# Designing an antibody Fv against a type-2 ice-structuring protein

The target is the type-2 ice-structuring protein of Hemitripterus americanus.

Target sequence: QRAPPNCPAGWQPLGDRCIYYETTAMTWALAETNCMKLGGHLASIHSQEEHSFIQTLNAGVVWIGGSACLQAGAWTWSDGTPMNFRSWCSTKPDDVLAACCMQMTAAADQCWDDLPCPASHKSVCAMTF

Starting Fv, numbered sequentially along each chain: VH: QVQLQESGPGLVKPSETLSLTCTVSGFSIIKYEWHWVRQAPGKGLEWLGVIYGRGNTIYNTPFTSRLTISVDTSKNQFSLKLSSVTAADTAVYYCARERRQPFDHWGQGTLVTVSS VL: EIVLTQSPDFQSVTPKEKVTITCRASQSVNKLLHWYQQKPDQSPKLLIKHASTLVSGIPSRFSGSGSGTDFTLTINSLEAEDAATYYCQQSIMFPLTFGQGTKLEIK

Modelled complex:
Amino acid sequence: QRAPPNCPAGWQPLGDRCIYYETTAMTWALAETNCMKLGGHLASIHSQEEHSFIQTLNAGVVWIGGSACLQAGAWTWSDGTPMNFRSWCSTKPDDVLAACCMQMTAAADQCWDDLPCPASHKSVCAMTF
Amino acid sequence: QVQLQESGPGLVKPSETLSLTCTVSGFSIIKYEWHWVRQAPGKGLEWLGVIYGRGNTIYNTPFTSRLTISVDTSKNQFSLKLSSVTAADTAVYYCARERRQPFDHWGQGTLVTVSS
Amino acid sequence: EIVLTQSPDFQSVTPKEKVTITCRASQSVNKLLHWYQQKPDQSPKLLIKHASTLVSGIPSRFSGSGSGTDFTLTINSLEAEDAATYYCQQSIMFPLTFGQGTKLEIK
């Protein structure tokens, strides 16, 4: 039987992953690079349970791992996992090329929005054991 | 005005391949997500799959081995092929456009009967 | 996959009555729940998007409410043309799924 992961200091367990709230604001590209240097990627989200857990990190507006910059309208996770869960805000995504990076919003349900990738925001990293 | 129109044979023999085309007018197919949904006579709606305008697909689990959805951007069309059909595949087949999650435009639907 | 269960399956109603149809999801769909109307021999027509947003051109007697797992479609004064089958649909997770439908008839 597989033991639960032991996450590094400052990381929180979620299923077979560790989750880290990065409070330093940066662009989406720098946030992804930062998560990679820490051993992971910007977080992918695959269920309401995972979404709700990330909300408990006391995060407001945060970058997460979704992008559509390679192909307008085709959202993918930076960690290569399937985009099988979609918690977009009711009017989103706009599917415009200039706003091809994904964030959780500050709304009470922290639904997702597409934003310009150069905008500076805090972020959430995830790694798999 | 966005319009979707299904076309294809209305009768298909068991074990053969069901083939339908949805012609999209009034909008470029490359910019949206395009779905197939079917409805067996007297039954509810069943989602079959989606294709993005640039060719990525997601299929409903029971259909992954039999279903192919494809796009022809030069004709502004997307298509459905369902292989090895049985009487259980008799249904009205709809094409639909997704806009911000719900399906805001539907074709008129085409009945396909699978009969020996 | 997310199962949507509608109630009732069938309802016979008098014109001008208030009608309530429910949709329960097997897991949370947040507000990503949509309602369609389908009249005999017609394509489905979007009525309510994102749980509660009335689509432009749909009569104001239609309304939707709910979040999470429990959703309601309300018709506040039923008209004869509202005789149809109504479906809920979730869009939060693939595969996309529909409720089994609720058929309304006019007495």
């Amino acid at each position: 039987q597989r033991a639960p992961p032991n996450c590094p200091a400052g990381w929180q367990p979620l299923g077979d992953r560790c989750i880290y709230y990065e409070t330093t604001a940066m662009t989406w590209a720098l946030a992804e690079t930062n998560c990679m240097k820490l051993g992971g990627h910007l977080a992918s989200i695959h269920s309401q349970e995972e979404h709700s857990f990330i909300q408990t990190l006391n995060a407001g507006v945060v970058w997460i791992g979704g992008s559509a910059c390679l192909q307008a309208g085709a959202w993918t996770w930076s960690d290569g996992t399937p985009m099988n869960f979609r918690s977009w805000c009711s009017t989103k995504p706009d599917d415009v090329l200039a706003a091809c990076c994904m964030q959780m919003t500050a709304a009470a349900d922290q639904c997702w929005d597409d934003l310009p990738c150069p905008a500076s925001h805090k972020s959430v990293c995830a790694m798999t054991f | 005005q966005v319009q979707l129109q299904e076309s294809g044979p209305g009768l298909v023999k068991p074990s053969e391949t069901l083939s339908l085309t949805c012609t999209v007018s009034g909008f470029s197919i490359i910019k949206y997500e395009w779905h197939w949904v079917r409805q067996a006579p007297g039954k509810g709606l069943e989602w079959l799959g989606v294709i993005y305008g640039r060719g990525n697909t997601i299929y409903n689990t029971p259909f992954t081995s039999r279903l192919t959805i494809s796009v022809d951007t030069s004709k502004n069309q997307f298509s459905l092929k369902l292989s090895s059909v049985t009487a259980a595949d008799t249904a009205v087949y709809y094409c639909a456009r997704e806009r911000r999650q719900p399906f805001d435009h539907w074709g008129q639907g085409t009945l396909v009967t699978v009969s020996s | 996959e997310i199962v949507l269960t509608q109630s009732p399956d069938f309802q016979s109603v008098t014109p001008k009555e208030k009608v309530t149809i429910t949709c329960r999801a097997s897991q949370s769909v947040n507000k990503l729940l949509h309602w369609y109307q389908q009249k005999p021999d017609q394509s489905p027509k979007l009525l309510i998007k994102h749980a509660s947003t009335l689509v432009s051109g749909i009569p104001s007697r239609f309304s939707g409410s709910g979040s999470g797992t429990d959703f309601t479609l309300t018709i506040n004064s039923l008209e004869a043309e509202d005789a149809a089958t109504y479906y809920c649909q979730q869009s939060i997770m693939f595969p996309l799924t529909f409720g089994q439908g609720t058929k309304l008839e006019i007495k």

Every structure and every verdict on binding here is computed rather than measured.

## The CDR3 loops and their neighbours

Q: Heavy Glu98 forms a salt bridge with target Arg86, which also hydrogen-bonds to heavy Gln101 and the light Ser91 backbone. Is predicted binding preserved, improved or reduced following heavy E98Y + heavy Q101E + light S91Y?

A: Greatly reduced, and the starting design remains the template, the best design so far. The complex cannot be modelled reliably. Losing the salt bridge and crowding target Arg86 are plausible causes.

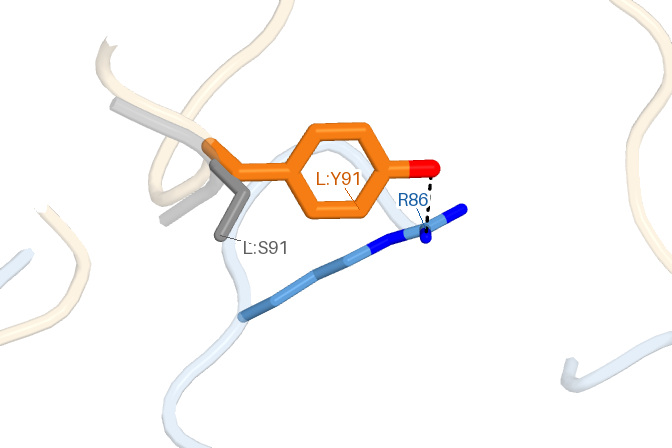
Light S91Y beside target Arg86, with the old side chain gray, the new one orange and the target blue. Only one of the repeated predictions is pictured each time, with dashes for its possible hydrogen bonds; the text follows the consensus of the predictions, so the two can differ.

Q: Heavy Arg100 lies against target Thr91 and hydrogen-bonds to its backbone, while light Leu32 grazes target Arg86, Ser87 and Trp88. Does predicted binding survive heavy R100K + light L32N intact?

A: Yes, essentially intact, and the template stays. Lysine bonds to the backbones of target Thr91 and Pro93, so another long, positive side chain seems to serve. Light Asn32 makes no lasting contact.

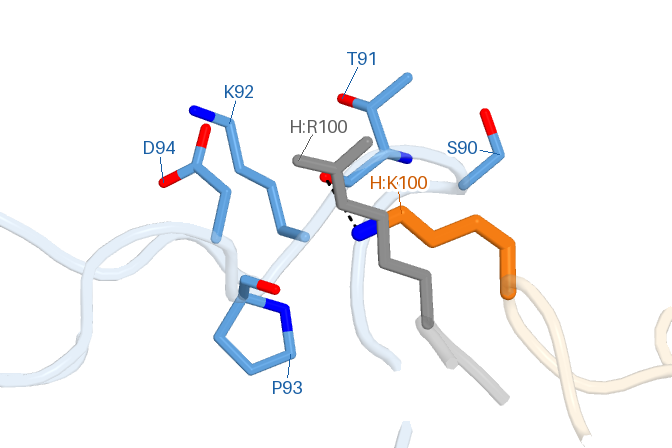
Heavy R100K beside target Ser90 through Asp94.

Q: Heavy Arg54 rests on target Gln71. Light Phe94 contacts target Asn84 and Arg86, sharing a backbone hydrogen bond with the former. Would heavy R54G + light F94M make a stronger or weaker candidate?

A: Stronger, by prediction, and it becomes the template. Methionine keeps phenylalanine's contacts. Heavy Gly53 and Tyr52 gain hydrogen bonds to target Gln71 and Met83 respectively, and heavy Ile58 meets target Asn84. Glycine may let CDR-H2 settle closer, though either substitution could be responsible.

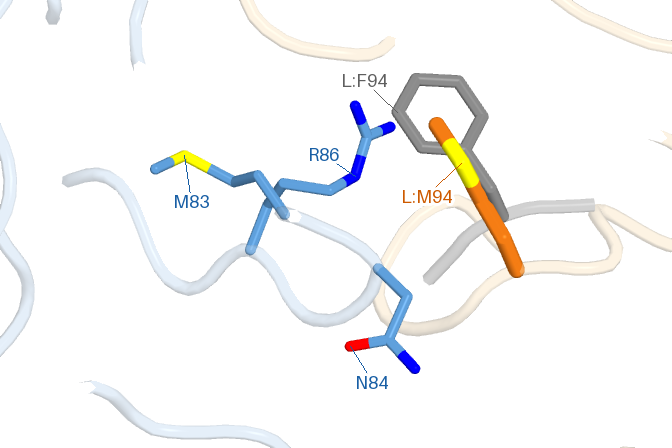
Light F94M beside target Met83, Asn84 and Arg86.

Q: Heavy Ile58 touches target Asn84, heavy Gln101 bonds to target Arg86, and light Leu32 skims target Arg86 through Trp88. Is modelled binding preserved, improved or reduced following heavy I58L + heavy Q101P + light L32N?

A: Preserved, leaving the template unchanged. Leucine reaches target Pro82 and Asn84, while proline loses glutamine's hydrogen bond. A new backbone bond between heavy Tyr32 and target Gly73 may compensate.

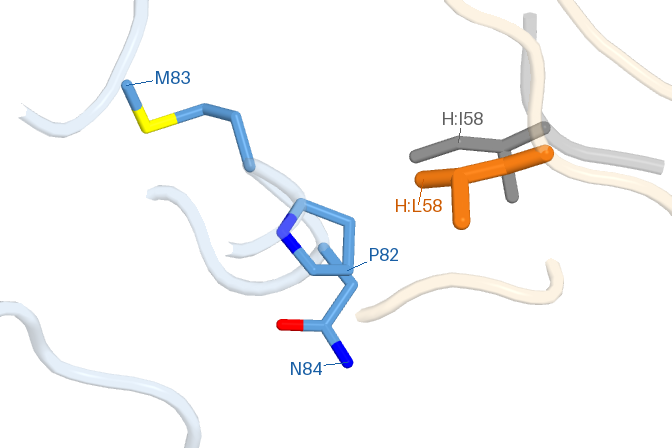
Heavy I58L beside target Pro82, Met83 and Asn84.

Q: Heavy Glu98 pairs with target Arg86, light Asn30 bonds to target Gln48, and light Ile92 contacts target Phe85 and the Arg86 backbone. Does computed binding survive heavy E98D + light N30Y + light I92W intact?

A: No, it weakens sharply, and the variant is dropped. No dependable binding arrangement emerges. Aspartate may be too short for the salt bridge, or the aromatic rings too bulky.

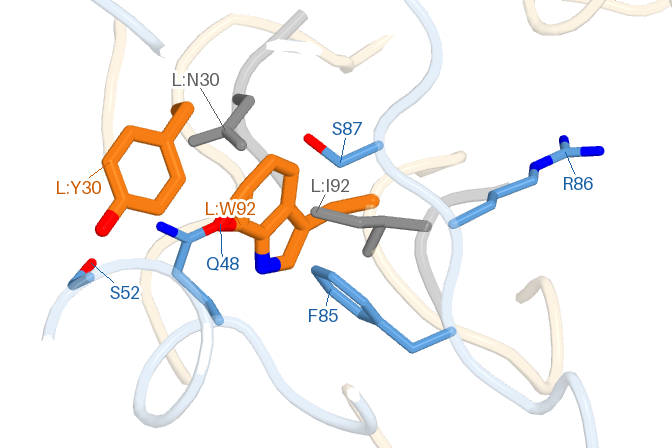
Light I92W + light N30Y near target Gln48, Phe85 and Arg86.

Q: Heavy Arg99 and Pro102 have no consistent target contact, and light Leu32 only brushes target Arg86 through Trp88. Would heavy R99K + heavy P102H + light L32N be expected to bind more strongly or more weakly?

A: More strongly, it seems, and all three enter the template. None grips the target, but heavy Gln101 now bonds to the backbones of target Arg86 and Trp88 and packs against the latter. The substitutions may act indirectly by repositioning CDR-H3.

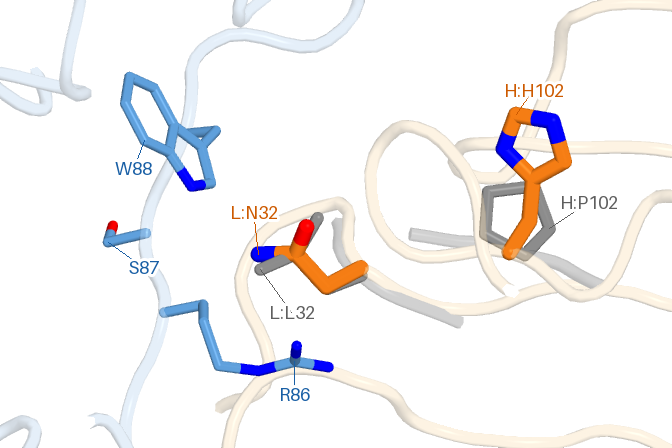
Light L32N + heavy P102H with target Arg86, Ser87 and Trp88.

Q: Heavy His102 has no steady target partner, light Asn32 grazes target Arg86 and Trp88, and light Met94 contacts target Asn84 and Arg86. Is predicted binding preserved, improved or reduced following heavy H102P + light N32K + light M94F?

A: Reduced, so the template stands. Lysine reaches target Ser87 and the Trp88 backbone, and phenylalanine adds target Met83. However, heavy Ile58 leaves target Pro82 and Asn84, which may outweigh those gains.

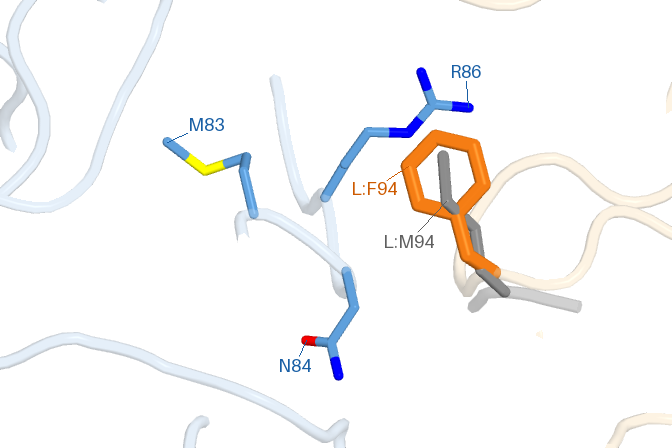
Light M94F beside target Met83, Asn84 and Arg86.

## The tip of CDR-H3

Q: Heavy Gln101 packs against target Arg86 and Trp88 and bonds to both backbones. Does modelled binding survive heavy Q101A intact?

A: No, it weakens greatly, and glutamine stays. Alanine scarcely reaches target Arg86, and its methyl group cannot hydrogen-bond. The lost bonds and packing probably matter in this template. Proline's earlier tolerance comes with other substitutions, in a template without those backbone bonds.

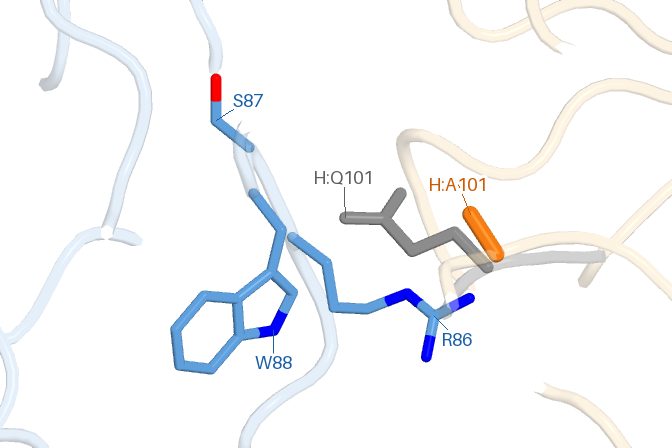
Heavy Q101A beside target Arg86, Ser87 and Trp88.

Q: Heavy Arg100 lies along target Thr91 and Lys92 and bonds to the Pro93 backbone. Would heavy R100I make a stronger or weaker candidate?

A: Weaker, the prediction suggests, so arginine stays. Isoleucine only skims target Ser90 through Pro93. Unlike arginine or lysine, it lacks the reach and hydrogen-bond donor that this stretch of backbone appears to favor.

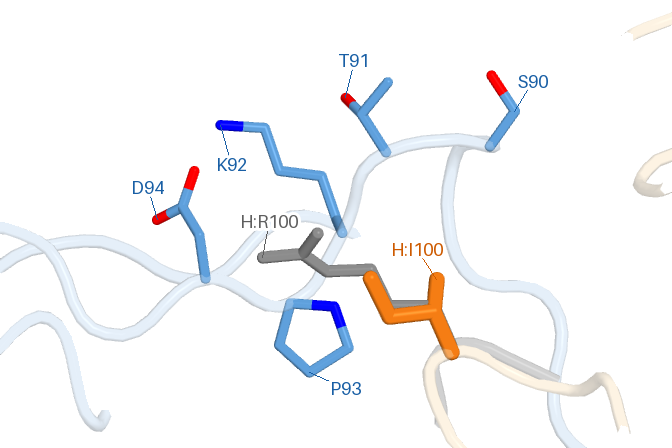
Heavy R100I beside target Ser90 through Asp94.

Q: Heavy Gln101 still holds the backbones of target Arg86 and Trp88. Is computed binding preserved, improved or reduced following heavy Q101R?

A: Reduced, and the substitution is discarded. Arginine keeps the packing but bonds instead to the backbones of target Cys89, Ser90 and Lys92. It probably overshoots the site that suits glutamine's shorter amide, which can both donate and accept hydrogen bonds.

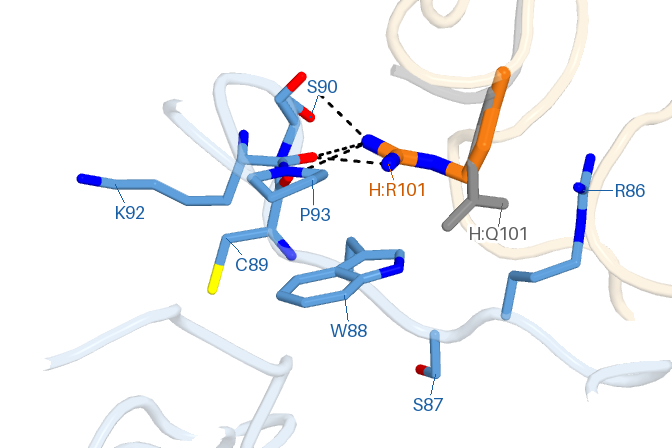
Heavy Q101R among target Arg86, Trp88, Cys89, Ser90 and Lys92.

## The surrounding heavy and light loops

Q: Heavy Ile30 leans on target Gln71. Does predicted binding survive heavy I30Y intact?

A: Yes, intact, with no change of template. Tyrosine keeps the packing, and its backbone bonds to target Gln71. This position seems to accept either side chain.

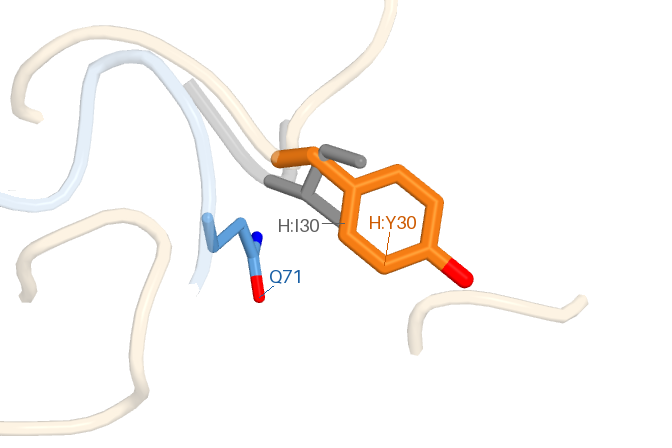
Heavy I30Y beside target Gln71.

Q: Light Met93 sits against target Ser47 and Phe85. Would light M93T make a stronger or weaker candidate?

A: Neither; it is modelled as equivalent, and methionine remains. Threonine trades that packing for a hydrogen bond to the target Asn84 backbone, apparently an even exchange.

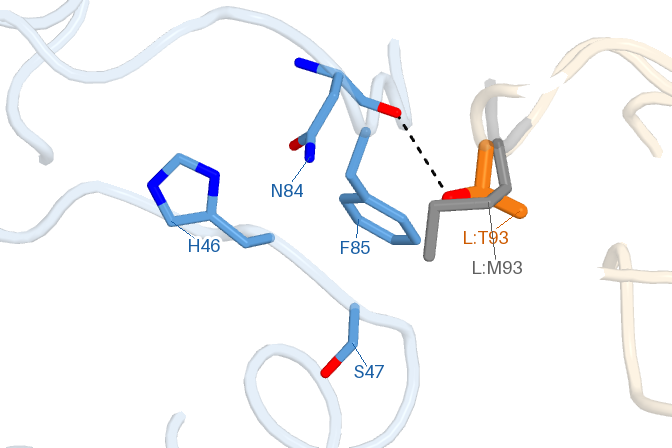
Light M93T near target His46, Ser47, Asn84 and Phe85.

Q: Heavy Gly53 has no stable target contact, heavy Ile58 covers target Pro82 and Asn84, and light Asn32 brushes target Arg86 and Trp88. Is expected binding preserved, improved or reduced following heavy G53Y + heavy I58L + light N32D?

A: Reduced, so none is kept. Tyrosine meets target Gln71, leucine retains only target Asn84, and aspartate hardly engages target Arg86. Heavy Arg100 and Gln101 each lose a bond to the target backbone, possibly explaining the decline.

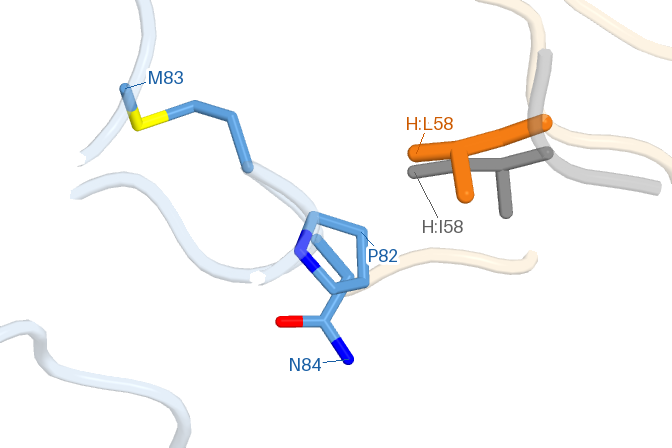
Heavy I58L beside target Pro82, Met83 and Asn84.

Q: Heavy Asn56 grazes target Thr76, as light Asn32 does target Arg86 and Trp88. Does computed binding survive heavy N56T + light N32K intact?

A: Yes, roughly intact, and the template holds. Threonine finds no lasting partner, while lysine again engages target Ser87 and Trp88. This hints that the earlier decline involving light N32K owes more to the substitutions accompanying it.

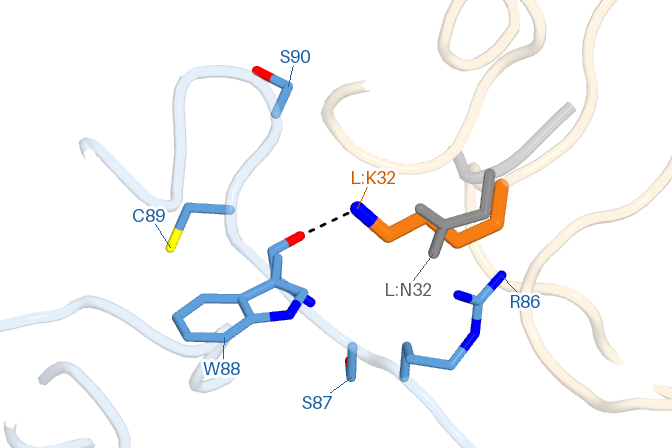
Light N32K beside target Arg86 through Ser90.

Q: Heavy Asn56 makes only glancing contact with target Thr76. Would heavy N56I make a stronger or weaker candidate?

A: Stronger, by prediction, and it joins the template. Isoleucine also just brushes target Thr76, while heavy Tyr52 gains packing against target Met83. The benefit may be indirect, as isoleucine's own contacts do not explain it.

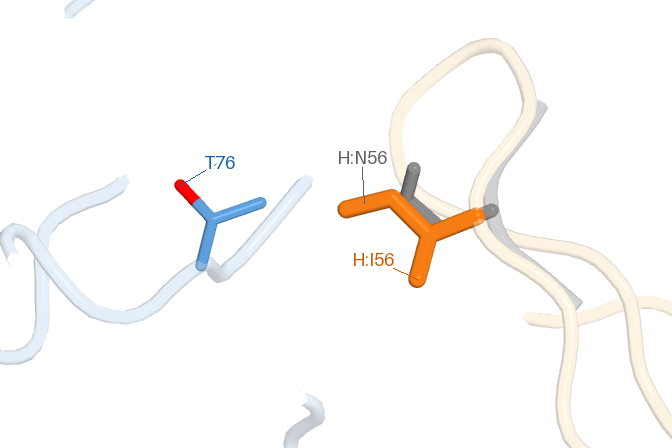
Heavy N56I beside target Thr76.

Q: Light Asn32 skims target Arg86 and Trp88, while light Ile92 and Met94 hold target Asn84 through Arg86 by packing and backbone bonds. Is modelled binding preserved, improved or reduced following light N32Q + light I92Q + light M94L?

A: Reduced, and the template is retained. The backbone bonds persist, and light Gln92 adds a bond to target Gln48. Heavy Ile30 and Lys31, however, lose their packing on target Gln71 through Gly73, perhaps because the Fv shifts.

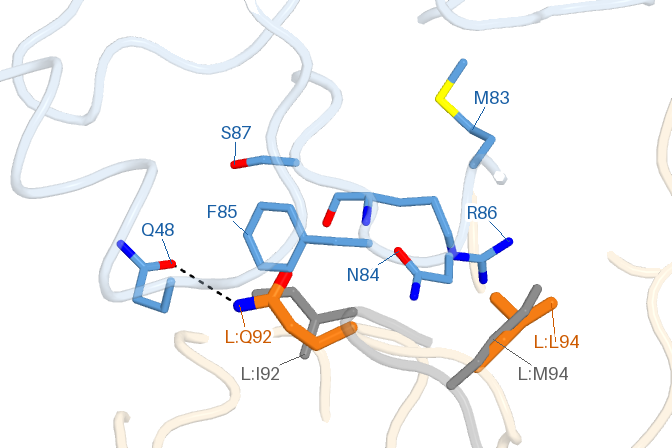
Light I92Q + light M94L near target Gln48 and Met83 through Ser87.

Q: Light Asn32 only just reaches target Arg86 and Trp88. Does predicted binding survive light N32Y intact?

A: Yes, intact, though asparagine stays. Tyrosine packs against target Ser87 and hydrogen-bonds to it and the Trp88 backbone. Lost CDR-H1 contacts with target Gln71 through Gly73 may cancel the gain.

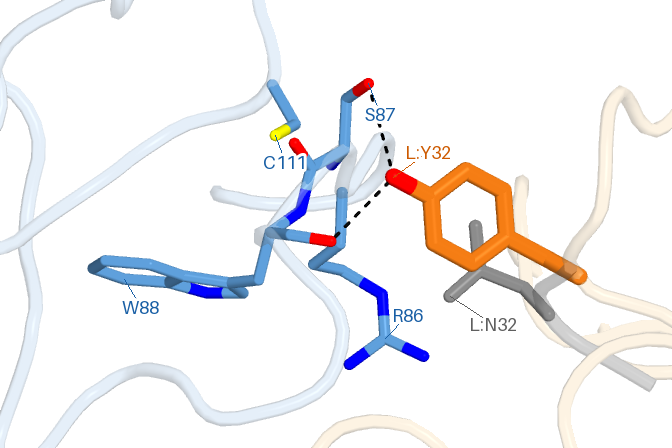
Light N32Y near target Arg86, Ser87, Trp88 and Cys111.

## The whole interface

The best design carries heavy R54G + N56I + R99K + P102H and light L32N + F94M. It is predicted to bind far better than the start, with a confidently modelled interface.

Final sequence: VH: QVQLQESGPGLVKPSETLSLTCTVSGFSIIKYEWHWVRQAPGKGLEWLGVIYGGGITIYNTPFTSRLTISVDTSKNQFSLKLSSVTAADTAVYYCAREKRQHFDHWGQGTLVTVSS VL: EIVLTQSPDFQSVTPKEKVTITCRASQSVNKNLHWYQQKPDQSPKLLIKHASTLVSGIPSRFSGSGSGTDFTLTINSLEAEDAATYYCQQSIMMPLTFGQGTKLEIK

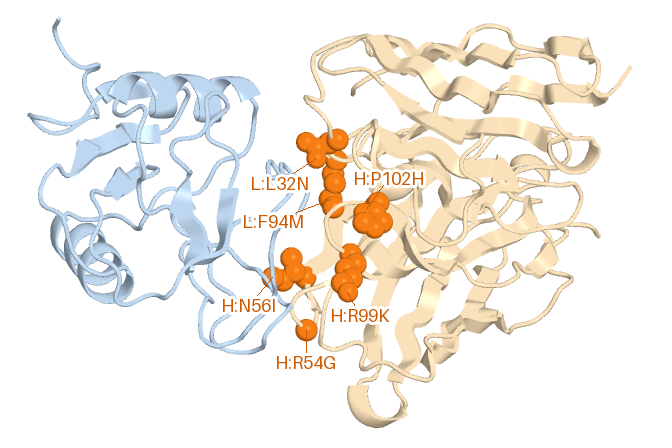
The final complex, with the target pale blue, the binder pale orange and side chains differing from the start as orange spheres.

The predictions favor a binder centered on target Asn84 through Pro93. Heavy Glu98 supplies a negative partner for target Arg86, though it is never varied alone. Heavy position 101 prefers glutamine's amide, and heavy position 100 a long, positive hydrogen-bond donor. Light Ser91, Ile92 and Met94 add bonds through their backbones, with the latter two also providing nonpolar packing.

Alongside, heavy Tyr52 and Ile58 cover target Pro82 through Asn84, and isoleucine is favored at heavy position 56. The other retained substitutions are supported only as groups. Heavy position 30 and light positions 32 and 93 allow some variety.

The predictions argue against alanine or arginine at heavy position 101, isoleucine at heavy position 100, and replacing heavy Glu98 while adding aromatic bulk to CDR-L3. New contacts seem to help only when the rest of the interface stays seated.